Substitutions in a minibinder against Setaria thioredoxin

The target is thioredoxin from Setaria: MAGLKENAQAKLAVIYFSASWCGPCRFIEPALKQMASTFADVEFIKIDVDELAEVAGEWKVEAMPTFILVKRGKEVSRVVGANKGELERNVEKQRLLISA

The starting binder is: SERRRRARELARLIVSIMLKILREGKASRRDLRLLMKYGRELAKYGPEKYKKFYEQVKRFVERRLNQ

Backbone model:
């Protein structure tokens, strides 16, 4: 039982902190949609901080946008700012790393 | 207003549970049921952003039910 769910734990999740007042967040949205299509094995999760500033603080998010890459319950990388290339490189790297 | 305050409270509860699951790397059935309950309630408030958020919550839950 537990072994079956553990085999799925290698999947990467990208937590994306965004706010309505954040212009750069809007600029990168098309790239995020493209990445979600390209990397179908990666879960992209958008958190709107307009009403959730305390949650952003708990994750030590100090600028928008911030992308936190999580695998097996652990933050493995983060990208601060609307840098599509850096985000894509980090996502591709982390999604391909073999979990021991 | 009361409606806006309740909607904000629901959104905060949902995100808190989702982030807890991501941080722990596992999801209890109770947490998944709460996500669906709060997500459905939030979607009733009407603004399109809450309906879109509920769609995200449904996908989040479905992925974990199918693991």

All structures and outcomes here are computed, by comparing predicted interfaces, and none is measured.

1. Binder L22, in helix 1, rests against target I15 and I45. Does L22->F improve predicted binding over the reference, the best design so far and at present the starting binder? No, it makes it far worse. The variant finds no reliable placement on the target, perhaps because a rigid ring cannot fit where leucine does.

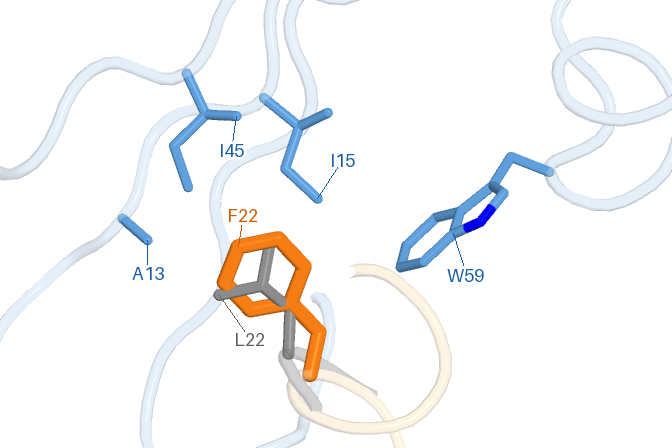
L22->F laid onto the reference pose near target A13, I15, I45 and W59, with the old side chain gray, the new one orange and target residues blue. The close-ups each come from a single predicted structure, whose polar contacts are dashed; a bond that most other predictions lack is treated as absent in the text.

2. Binder R23, in helix 1, lies against target W59. Suppose R23->Q were present: would predicted binding be poorer? Yes, plainly poorer. Glutamine still touches W59, so the contacts do not explain the loss.

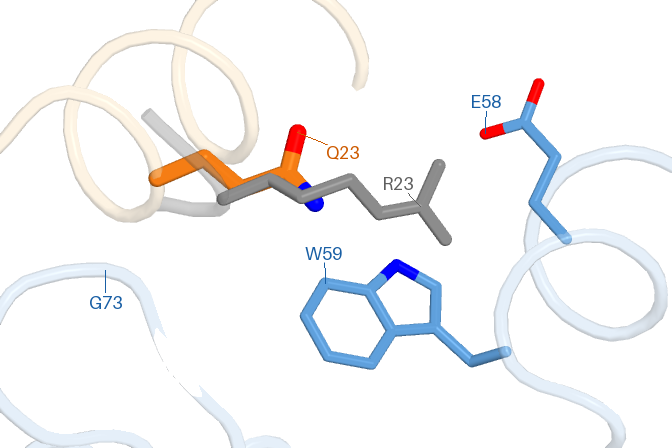
R23->Q with target E58, W59 and G73.

3. The reference keeps binder R23 beside target W59. Is R23->K predicted to enhance affinity, reduce it or be neutral? It comes out neutral. Lysine leaves W59 and only grazes target R72 and G73, which suggests that the W59 contact from this position is dispensable.

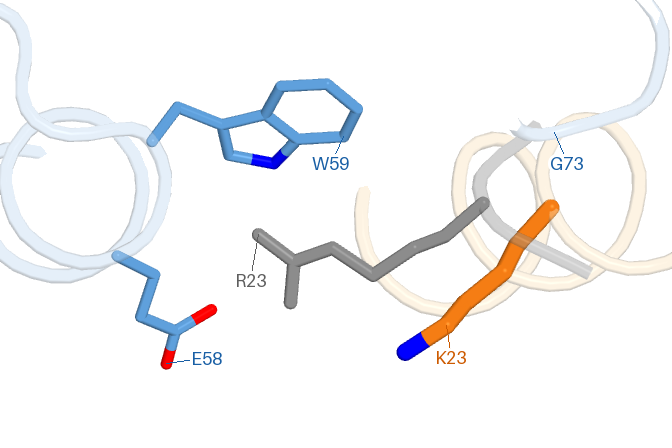
R23->K with target E58, W59 and G73.

4. Binder F60, in helix 3, covers I45 on a target strand. Which category fits F60->K: affinity-enhancing, affinity-reducing or affinity-neutral? It is predicted to reduce affinity greatly, and no dependable bound arrangement emerges. A flexible, charged lysine is probably a poor replacement for an aromatic ring over this nonpolar spot.

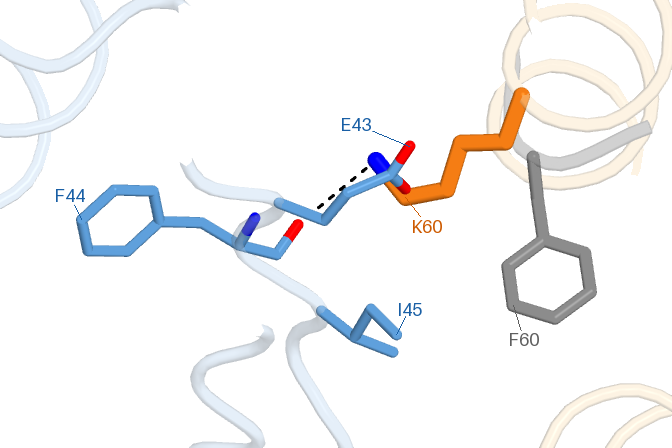
F60->K with target E43, F44 and I45.

5. Binder D31, in helix 2, has no lasting contact with the target. Does D31->E make a better predicted binder? No, it is about the same. Glutamate also stays clear of the target, and lengthening an acidic side chain away from the interface seems to matter little.

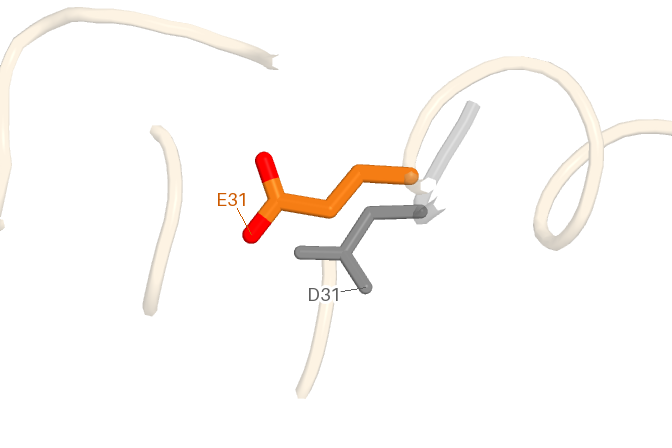
D31->E, with no target residue near enough to be drawn.

6. Binder L22 meets target I15 and I45. With L22->P in its place, would the design be expected to bind more poorly? Yes, much more poorly. The prediction cannot settle on a complex. Proline lacks both leucine's reach and the backbone NH needed for a helical hydrogen bond, so it likely disturbs helix 1 as well as the contact.

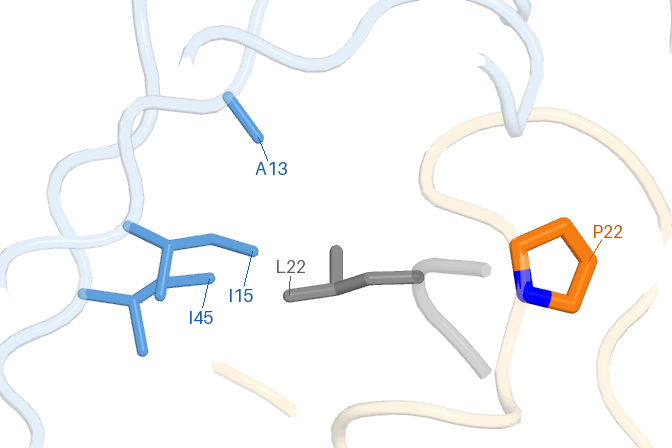
L22->P laid onto the reference pose near target A13, I15 and I45.

7. Binder R63, in helix 3, leans on target E43. How would you classify R63->H: enhancing, reducing or neutral? Predicted affinity is essentially unchanged. Histidine touches target K11 instead, so this position appears able to trade one polar neighbour for another.

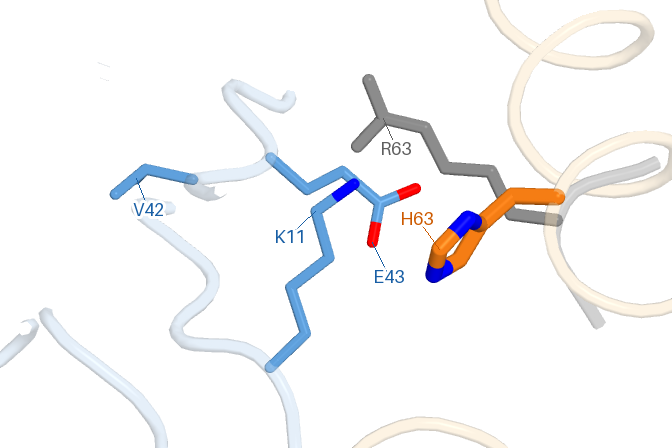
R63->H with target K11, V42 and E43.

8. Binder L22 still lies against target I15 and I45. In which category does L22->N belong? It is affinity-reducing in the prediction. Asparagine hydrogen-bonds to the backbone of target K11, R72 and G73, and binder R23 comes to touch R72. Meanwhile binder V15 loses target V55, and binder Q56 and F60 lose their packing against I45. The new polar bonds apparently fail to repay the lost nonpolar contact.

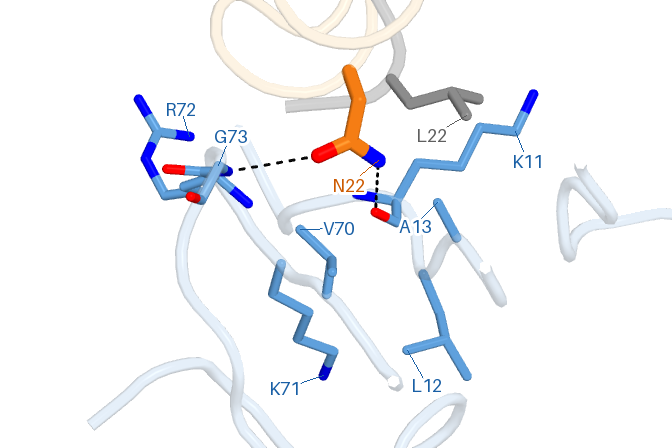
L22->N with the old binder laid onto the new pose, near target K11, A13, R72 and G73.

9. Binder L19, in helix 1, nestles among target I15, V55 and W59. Does L19->A strengthen predicted binding? No, it weakens it severely, leaving no trustworthy pose. A lone methyl group probably cannot fill the space between these hydrophobic side chains.

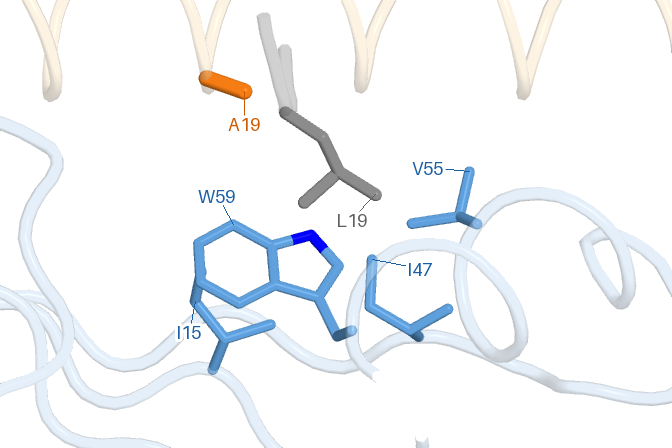
L19->A with target I15, I47, V55 and W59.

10. Binder R12, in helix 1, lies along target L52. If R12->P were present, would the modelled binding suffer? Yes, it would. Proline still touches L52, so the likelier cost is strain in the helix, or the loss of a long positive side chain near an acidic stretch of the target.

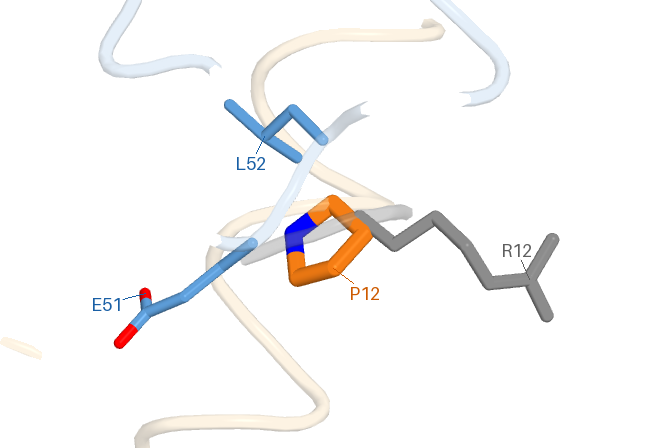
R12->P with target E51 and L52.

11. Binder R64, in helix 3, forms a salt bridge with target E43. Would you class R64->H as enhancing, reducing or neutral? It reduces predicted affinity. Histidine, shorter and mostly uncharged, holds no steady contact with the target here, and losing E43 without a replacement may account for the decline.

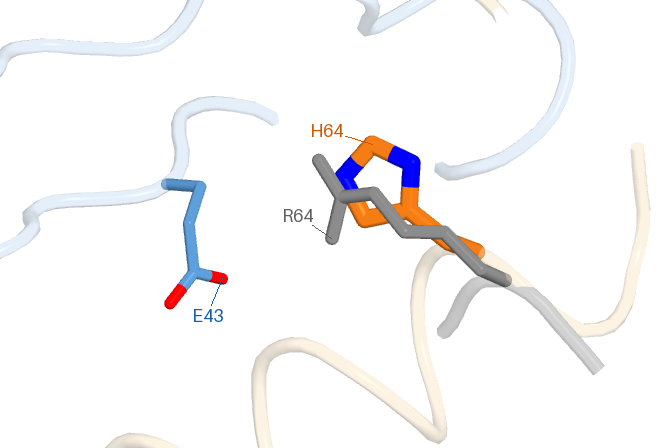
R64->H with target E43.

12. Binder Q67, the last residue of the chain, makes no consistent contact with the target. What category does Q67->T fall into? It is computed to be affinity-neutral. Threonine gains no steady partner either, as might be expected of a loose chain end.

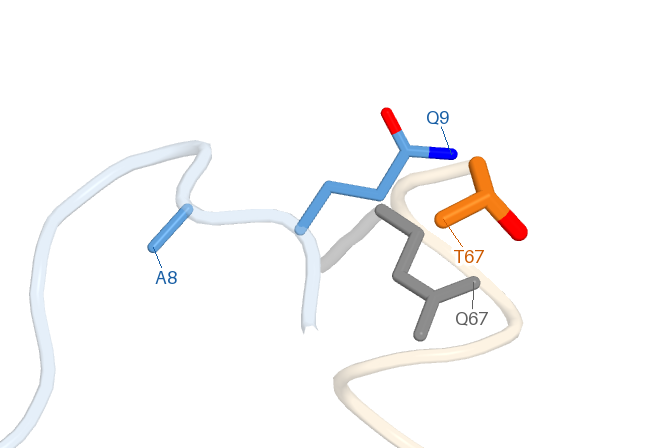
Q67->T with target A8 and Q9.

13. Binder L19 sits among target I15, V55 and W59. Does L19->F give a better predicted binder? Yes, a far better one, and it becomes the reference. Phenylalanine keeps all three contacts in this comparison and also reaches target I47. Taken with the alanine result, this suggests a hydrophobic hollow that rewards fuller occupation.

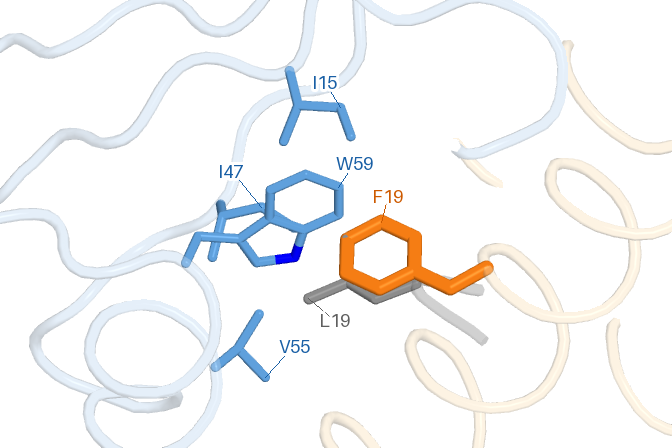
L19->F with target I15, I47, V55 and W59.

14. Binder A11, in helix 1, touches target L52. Suppose A11->Q were added to the F19 reference: would predicted binding be poorer? No, it is plainly better, and this design becomes the reference. Glutamine keeps L52 while lying against target E51 and hydrogen-bonding to it. Elsewhere, binder R23 gains contact with target R72, and binder V15 loses L52. The gain probably comes from an amide long enough to reach an acidic group that alanine cannot engage.

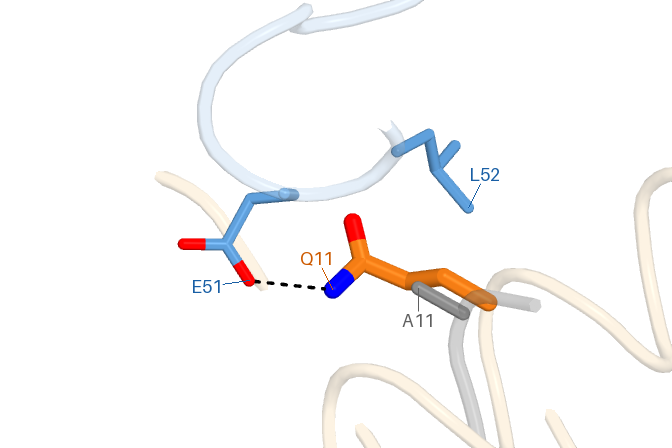
A11->Q with target E51 and L52.

15. In the reference with Q11 and F19, binder R64 still makes its salt bridge to target E43. How does R64->H classify on this background? It is neutral for predicted affinity, and R64 stays. This time histidine hydrogen-bonds to E43, although binder R63 comes near the like charge of target K11 and binder L22 loses target A13. Keeping a bond to E43, perhaps helped by a better anchored helix 1, may explain the difference from trial 11.

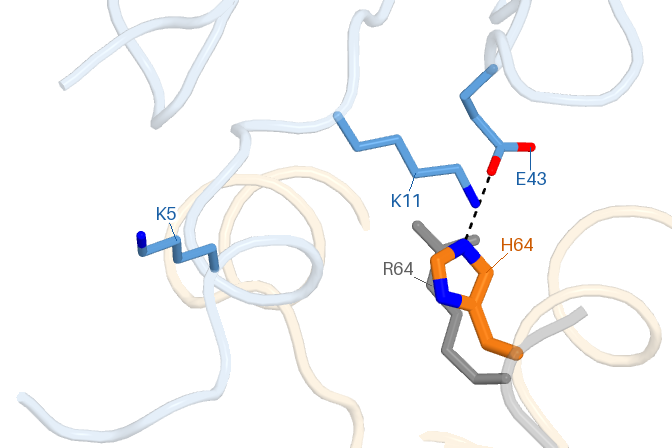
R64->H with target K5, K11 and E43.

16. Binder K49, in helix 3, rests against target E51 and forms a salt bridge with it. Is K49->R enhancing, reducing or neutral? The prediction is affinity-neutral, so K49 remains. Arginine gives up the packing but preserves the salt bridge, suggesting that either positive side chain can serve.

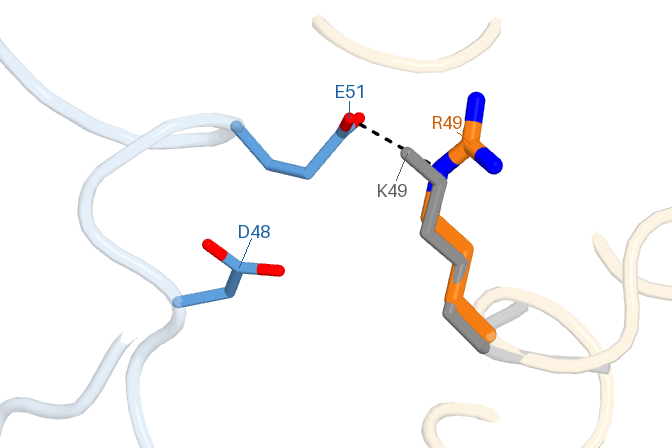
K49->R with target D48 and E51.

17. Binder R23 now lies against the target loop at R72 and G73. Does R23->A improve predicted binding? No, it makes no real difference, and the reference is unchanged. Alanine only brushes those residues, so neither length nor charge seems necessary here on this background. The earlier loss with glutamine remains unexplained.

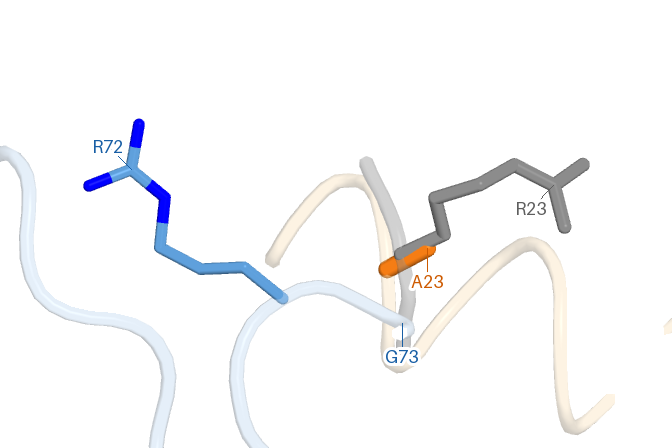
R23->A with target R72 and G73.

The best design overall carries L19->F and A11->Q. It is predicted to bind far better than the starting binder, and its interface is modelled with confidence.

Its sequence is: SERRRRARELQRLIVSIMFKILREGKASRRDLRLLMKYGRELAKYGPEKYKKFYEQVKRFVERRLNQ

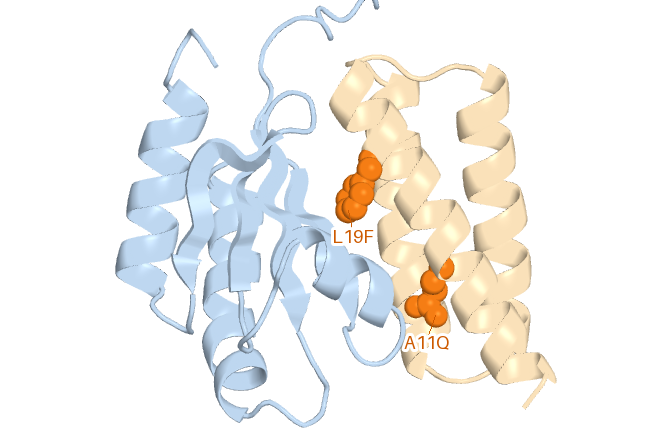
The whole final complex, with the target pale blue, the binder pale orange and the side chains changed from the start, Q11 and F19, as orange spheres.

The predictions favor a binder that covers the target's hydrophobic surface around I15, I45, I47, V55 and W59 with closely fitted side chains. Binder position 19 does best with a large aromatic ring, while position 22 prefers leucine to phenylalanine, asparagine or proline, so added bulk helps only at the right site. Binder F60 supplies nonpolar cover for target I45. Binder V15, M18 and Q56 also meet this surface, though none was varied.

Around that core, the predictions favor polar partners for the target's acidic residues. Target E51 takes hydrogen bonds from binder Q11 and Y50 and a salt bridge from a positive residue at 49. Target E43 pairs with binder R63 and R64, with arginine the safer choice at 64, and target E54 pairs with binder R12. Binder positions 23, 31, 63 and 67 accept at least some substitutions with little predicted effect, although glutamine at 23 fares worse. The changes to avoid are proline in helix 1, a small side chain at 19, a ring or polar amide at 22, and a charged residue such as lysine at 60.